# Nanobody substitutions against a bacterial HTH deoR-type domain-containing protein

The target is a bacterial HTH deoR-type domain-containing protein.

Target sequence: MFKAERQQKILARMQETTSVTVKDLAKVFSTSPITIRRDLIELGELGLLERTHGGAVAAQEVFAEGSARYEMYNYGERNDQQAQEKAAIAECAAQFISDGDNILINGGTTAHALAQALRGHQNLYVITNGLSVANVLGQGLHANVYVLAGRLDARKQATVSRPSDEGLPHLQVREAFLGVHALSAQGIYMRDPEDADMNKAFMGAASRVTVLADYTKLHAFASFRINDWSSVQRLVTDAKADPDILNLLRQQGVEVVVAA

Starting nanobody, numbered sequentially along the chain: QVQLVESGGGVVQPGRSLRLSCAASGFTSGIKNMGWYRQAPGKQRELVARIFVNDGEINYADSVKGRFTISRDNSKNTMYLQMNSLKPEDTAVYYCAAVVRNVLLYLVEHWGQGTQVTVSS

Here is the predicted structure of the unmutated complex.
């Protein structure tokens, strides 16, 4: 079990109970007490728990709903997951973007990877709700970046707003590049309704829509549908994606591009 | 509000042609795409042909490529499906559909009532 996965499971366990012991965690994860102590030291130094004699207790303010520190930690871990697949998807998707393009990129770790792949492009005009996207693109002089206003969602590192809010009804872009939480033959999905609503508006604002999804999204579950595939031009995915699902999307008129 | 009315369905022999029409009314500048879908008995509805209004991109189902042609008549606000070299497997109810942006930018589907196409000896 990887250290990062073990540490996430320790934190999840502390959401259910107020305390843990080194002895119990070592038994649960089939590892040495020394390894568990090291984990608790690291998590304590990050402020995610308070260490005690022989264990740790939950810091109540860290596990409160909406804790920014806990959500920032989880975002960093998600960004590292499938990093090779996300990089391949991003490099491939960047080939469909030309210098001078007017585009929208949403938030999330795959969208972040696309922003990194666009550092060499010139004179881009980029609209985004992704803070990590804006940060990456804003470090250079190669792009004009417009950040959509809204409530900060620390878990996604993105702003969230209602489509009826100021600005969205006037939005028009050539192409939207959208990361999603899940997809199936029936459509594209998000885990929460505010994300789904915002991405519905992004699709309406764009002349073309390209979806970015690593292979894990083909088997993921998310409750809130953004749309069916009828208004999606392209999917960019990685080589691990289930070819049977990809063939079903091609039959619906979607250009499926498999990144190497 | 967009209203869609199909016409031109009927019974034809294999190898013959039909032309379906879709009269659209209540149109706005917000139409994203228009197209034809079909549903055979006991089957799921499938895309036949679709045109994206902004850039004119057209998608055809593989089963109809080279035989069917989608087009629009600007003067009559009508979309057509020319169906050549018809086969028994083309037998289905054919639906005209349009995807329209609402005031929230959401994409909303509008469907016609459908027209029957039957290809048999």
């Amino acid at each position: 079990m990887f250290k990062a996965e073990r540490q996430q499971k320790i934190l999840a366990r502390m959401q259910e109970t107020t305390s843990v012991t080194v002895k119990d965690l070592a038994k649960v994860f089939s590892t040495s007490p020394i390894t568990i102590r090291r984990d608790l030291i690291e998590l304590g130094e990050l402020g995610l728990l308070e260490r005690t004699h022989g264990g740790a207790v939950a810091a109540q303010e860290v596990f409160a709903e909406g804790s920014a520190r806990y959500e920032m930690y989880n975002y960093g871990e998600r960004n590292d997951q499938q990093a090779q697949e996300k990089a391949a998807i991003a490099e491939c998707a960047a080939q469909f973007i030309s210098d001078g393009d007017n585009i929208l990129i949403n938030g999330g770790t795959t969208a972040h990877a696309l922003a990194q792949a666009l550092r060499g492009h010139q004179n881009l005009y980029v609209i985004t709700n992704g803070l990590s996207v804006a940060n990456v693109l804003g470090q250079g002089l190669h792009a004009n970046v417009y950040v959509l206003a809204g409530r900060l969602d620390a878990r996604k590192q993105a702003t969230v707003s209602r489509p009826s809010d100021e600005g969205l009804p006037h939005l028009q872009v050539r192409e939207a590049f959208l990361g999603v939480h899940a997809l199936s033959a029936q459509g594209i999905y998000m885990r929460d309704p505010e994300d789904a609503d915002m991405n519905k508006a992004f699709m309406g604002a764009a002349s073309r829509v390209t979806v970015l999804a690593d292979y894990t999204k083909l088997h993921a579950f998310a409750s809130f549908r953004i749309n069916d595939w009828s208004s999606v031009q392209r999917l960019v995915t990685d080589a691990k994606a289930d070819p049977d699902i990809l063939n079903l999307l091609r039959q619906q008129g979607v250009e499926v591009v498999v990144a190497a | 509000q967009v209203q869609l009315v199909e016409s031109g369905g009927g019974v034809v022999q294999p190898g013959r042609s039909l032309r379906l029409s879709c009269a659209a009314s209540g149109f706005t500048s917000g139409i994203k795409n228009m197209g034809w879908y079909r549903q055979a008995p006991g089957k799921q509805r499938e895309l036949v042909a679709r045109i994206f209004v902004n850039d004119g991109e057209i998608n055809y189902a593989d089963s109809v490529k080279g035989r069917f042609t989608i087009s629009r008549d600007n003067s009559k606000n009508t979309m057509y499906l020319q169906m050549n070299s018809l086969k028994p497997e083309d037998t289905a109810v054919y639906y005209c559909a349009a995807v329209v942006r609402n005031v929230l930018l959401y994409l909303v589907e509008h469907w016609g009532q459908g027209t029957q196409v039957t290809v048999s000896s």

All structures and binding effects described here are computed predictions, not experimental findings.

## CDR1 and CDR2 near target S207 and S231

Note on K32N/E57Y: predicted binding falls far below that of the starting design, which remains the template, the best design so far and the basis for the next candidate. In the template, binder K32 in CDR1 hydrogen-bonds to the backbone of target M203 and A206, and binder E57 in CDR2 forms a salt bridge with target R208. Asparagine has less reach than lysine, and tyrosine lacks glutamate's charge. The candidate cannot be placed reliably on the target, so its contacts are unknown.

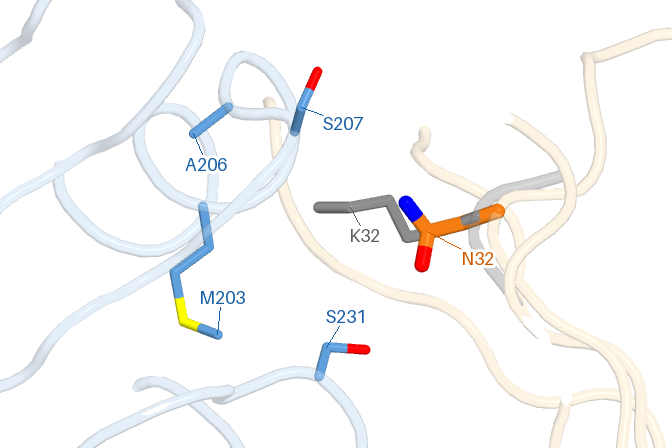
K32N is laid onto the template's pose near target M203, A206, S207 and S231, with the old side chain gray, the new one orange and target residues blue. Only one of the repeated predictions is pictured each time, with dashes for its possible hydrogen bonds; the description keeps to bonds found in a majority of the models.

If K32S/F52H is applied to the binder, binding is predicted to drop sharply. Serine is much shorter than the lysine that reaches the target backbone, while histidine puts a more polar ring where binder F52 rests against target S231 and Q233. Again no dependable pose emerges, and the two effects cannot be separated. Neither substitution is kept.

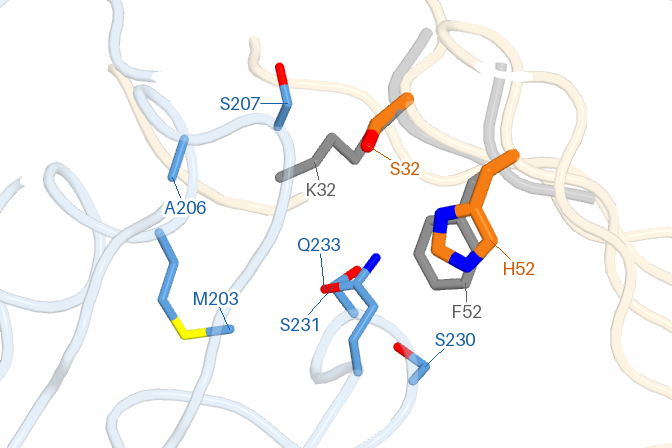
K32S/F52H is laid onto the template's pose beside target M203, A206, S231 and Q233.

With K32N alone in place, the binder is predicted to underperform the template by a wide margin. Its position on the target is uncertain, and the substitution is set aside. Replacing this lysine is thus enough for a large loss, which suggests that the starting interface depends on its hydrogen bonds to target M203 and A206.

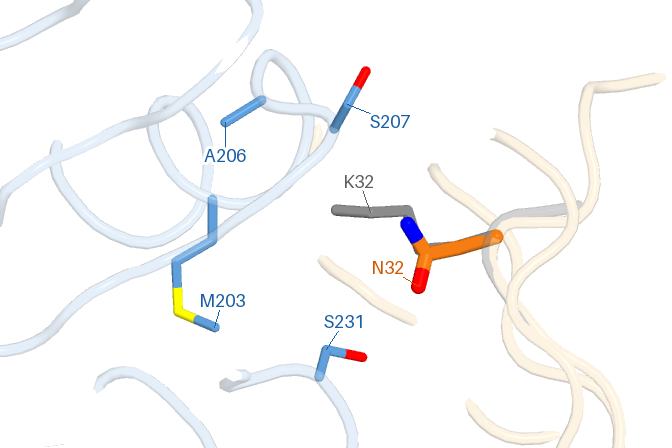
K32N alone is overlaid on the template's pose near target M203, A206, S207 and S231.

Note on N33D: modelled binding goes down steeply, and the template keeps N33. This CDR1 asparagine hydrogen-bonds to target S231. Aspartate is nearly the same shape, but it is negatively charged and its side chain cannot donate a hydrogen bond. Either difference could matter, and there is no trustworthy pose to distinguish them.

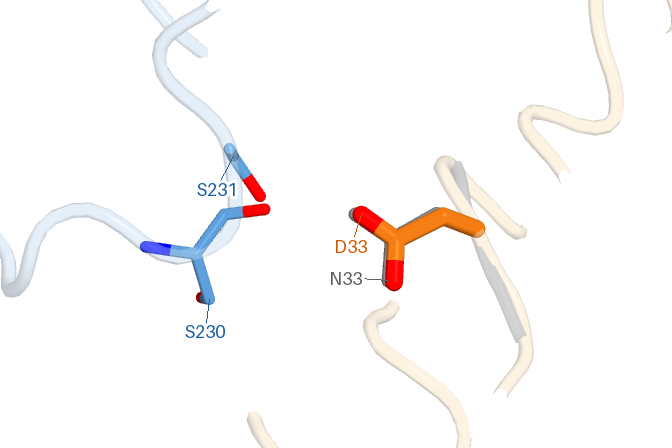
N33D is overlaid on the template's pose next to target S230 and S231.

If N54F is applied, binding is expected to rise substantially. Binder N54 in CDR2 hydrogen-bonds to target S207, whereas phenylalanine packs against that same serine. The result suggests that nonpolar contact suits this spot better than a hydrogen bond, for which water can compete. N54F enters the template.

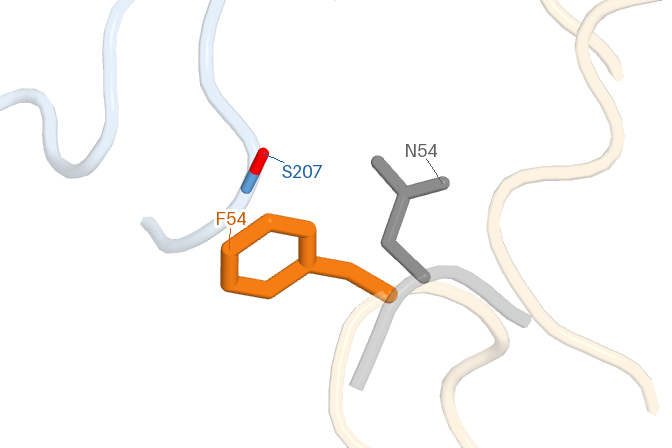
N54F is shown beside target S207.

## CDR3 along the target's helices and the D228 loop

With E109K in place, the binder is predicted to outperform the template. Binder E109 in CDR3 holds its negative charge close to that of target D228. Lysine turns this pairing into a salt bridge and preserves the position's hydrogen bond to target S230, so exchanging repulsion for attraction is the likely benefit. New hydrogen bonds also join binder R50 to the backbone of target G253, and the backbone of binder L107 to target N227. E109K is carried forward.

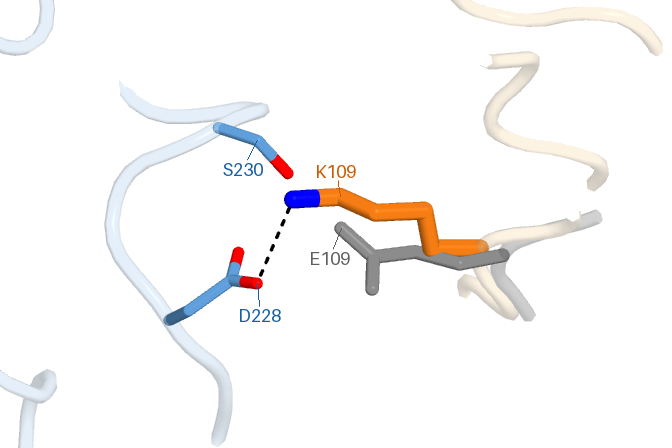
E109K is shown with target D228 and S230.

Note on K32N/L105G: predicted binding goes up, and both substitutions join the template. Binder position 32 gives up its hydrogen bonds to target M203 and A206 and its packing against S207, and now only grazes A206 and S231. Binder L105 lies against target P169, A201, G204 and A205, with a backbone hydrogen bond to G204, whereas glycine makes only marginal contact. Binder L104 also leaves target S164.

Against these losses, binder R101 gains hydrogen bonds to the backbone of target L168, P169 and L171. Glycine may give the arginine the room or loop flexibility to reach them, although L105G is not tested alone. K32N, so costly in the starting design, is at least tolerated in this setting.

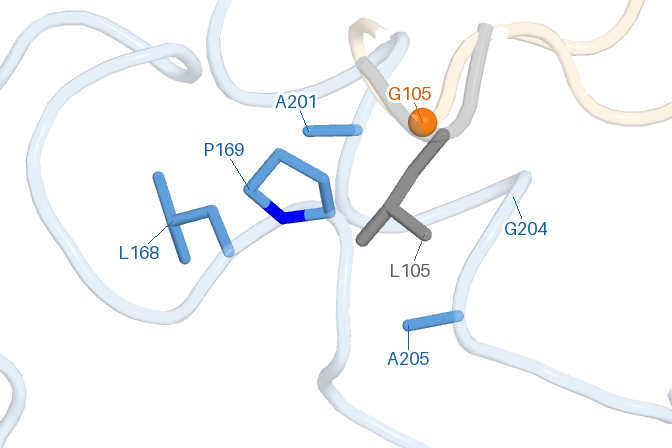
L105G is shown with target L168, P169, A201, G204 and A205.

If Y106L is applied to the binder, computed binding goes down. Binder Y106 spans target P163, D197, K200 and A201, while leucine reaches only K200 and A201, probably too little of the patch. The hydrogen bond from binder L107 to target N227 also disappears, although binder N59 gains one to the backbone of target G253. The template retains tyrosine.

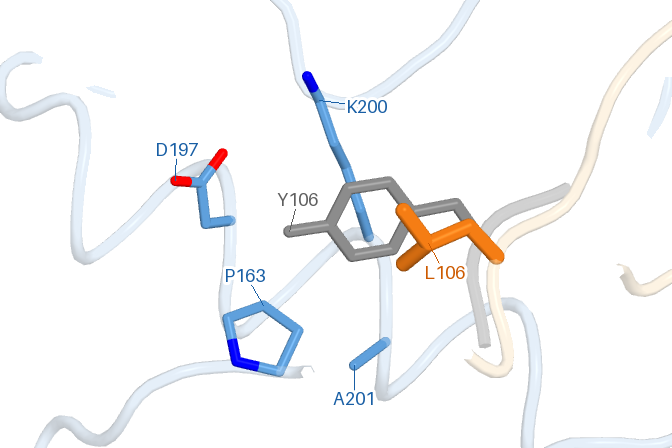
Y106L is shown against target P163, D197, K200 and A201.

With L107V in place, the binder falls far short of the template in predicted binding. Valine keeps the backbone hydrogen bond to target N227 but loses leucine's packing against target M203 and G204, apparently because it is too short. Elsewhere, binder N33 loses its hydrogen bond to target S231, and binder L104 regains contact with target S164. L107 stays.

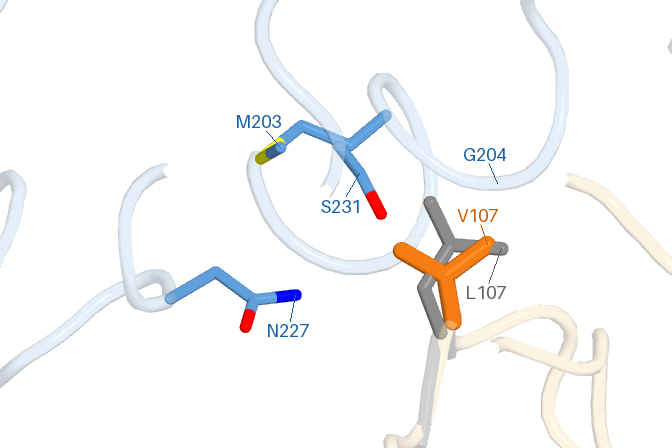
L107V is shown with target M203, G204, N227 and S231.

Note on F52H/Y106Q: modelled binding drops markedly, and the pair is not adopted. Histidine trades the packing of binder F52 against target S231 and Q233 for a hydrogen bond to the backbone of target S207. Glutamine still contacts target P163, K200 and A201, and hydrogen-bonds to the backbone of D197. Binder R50, F54 and L107 lose their respective contacts with target G253, R174 and N227. The new polar contacts seem a poor exchange for the original aromatic packing, though neither substitution can be blamed individually.

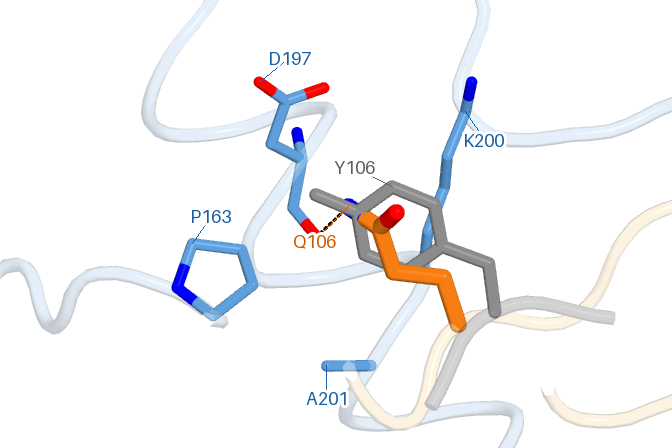
Y106Q is shown among target P163, D197, K200 and A201.

If Y106D is applied, binding is predicted to decline. Of the patch covered by tyrosine, aspartate touches only target K200, and binder K109 loses its hydrogen bond to target S230. As with leucine, reduced coverage is a plausible cause, and a negative charge near target D197 may add to it. The template is unchanged.

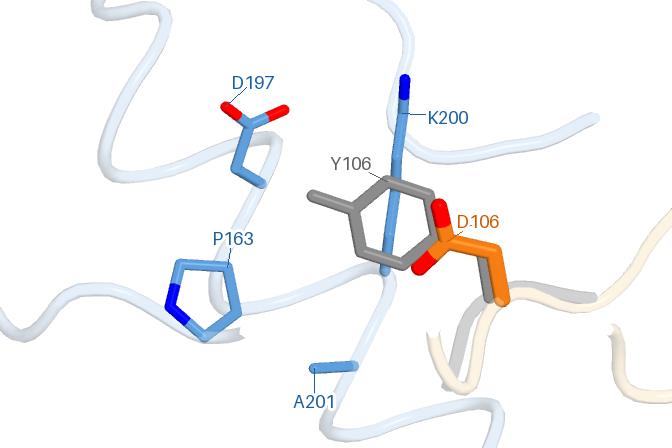
Y106D is shown beside target P163, D197, K200 and A201.

With V99L/Y106R in place, the binder is expected to underperform the template severely. Leucine packs against target S231, which binder V99 only brushes. Arginine forms a salt bridge with target D197, but sits near the like charge of K200 and no longer covers P163 or A201. Hydrogen bonds from binder N33, R50 and L107 to target S231, Q252 and N227, respectively, are lost. A patch bearing both charges may suit neither charge at position 106, but V99L could share responsibility. Both are discarded.

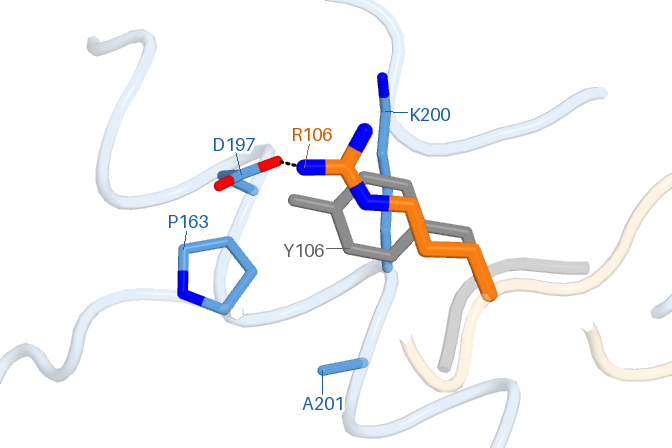
Y106R is shown with target P163, D197, K200 and A201.

## CDR2 at target S207 and R208

Note on E57D: predicted binding stays about the same, and the template keeps E57. The shorter aspartate still forms the salt bridge with target R208, suggesting that charge matters more here than exact length.

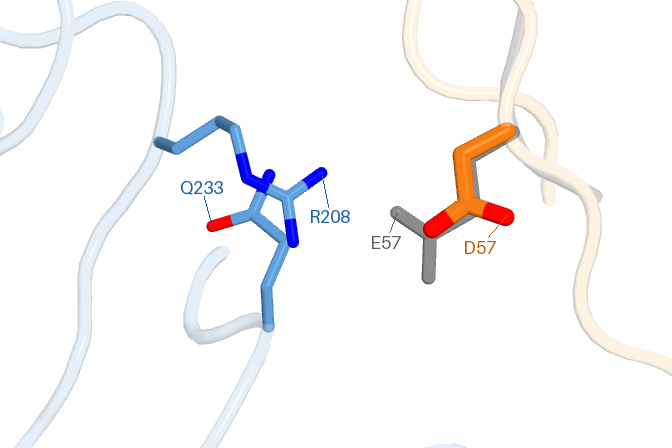
E57D is shown near target R208 and Q233.

If F54P is applied to the binder, binding is expected to stay roughly flat. In the current template, binder F54 rests against target R174 and S207, and proline retains only the S207 contact. Together with N54F, this suggests that nonpolar packing at S207 is the useful feature and that an aromatic ring is optional. F54 remains.

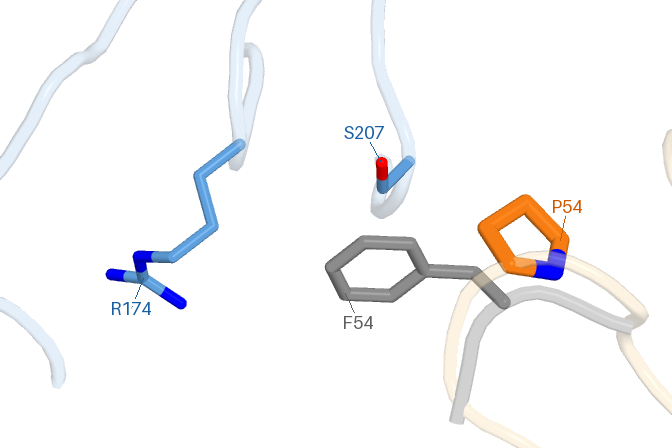
F54P is shown beside target R174 and S207.

## The whole interface

The best design carries K32N/N54F/L105G/E109K. Its interface is modelled with confidence, and its predicted binding is far better than that of the starting nanobody.

Final sequence: QVQLVESGGGVVQPGRSLRLSCAASGFTSGINNMGWYRQAPGKQRELVARIFVFDGEINYADSVKGRFTISRDNSKNTMYLQMNSLKPEDTAVYYCAAVVRNVLGYLVKHWGQGTQVTVSS

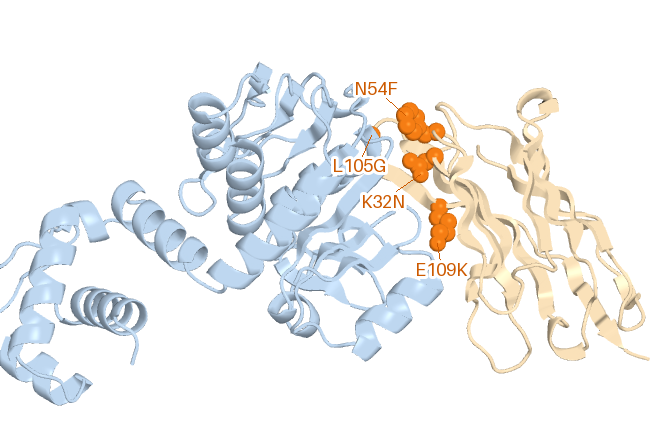
The whole final complex shows the target in pale blue and the binder in pale orange, with side chains that differ from the start as orange spheres.

In CDR3, the predictions favor a broad, uncharged aromatic side chain at 106 across target P163, D197, K200 and A201, and leucine at 107 against target M203 and G204. They also favor a positive charge at 109 opposite target D228. Binder R101 reaches the backbone of target L168, P169 and L171 in the preferred arrangement, which has glycine at 105.

In CDR2, they favor a nonpolar residue at 54 against target S207 and accept either acid at 57 facing target R208. Binder F52 supplies packing, and both candidates that replace it fare poorly, though each carries a second substitution. Binder R50 and D55 contact target S230 and R208, respectively, but are never varied. In CDR1, asparagine is preferred to aspartate at 33, beside target S231, while the need for lysine at 32 depends on the rest of the design.

The predictions argue against placing an acid near target D228, shortening binder L107, or replacing binder Y106 with a smaller or charged side chain.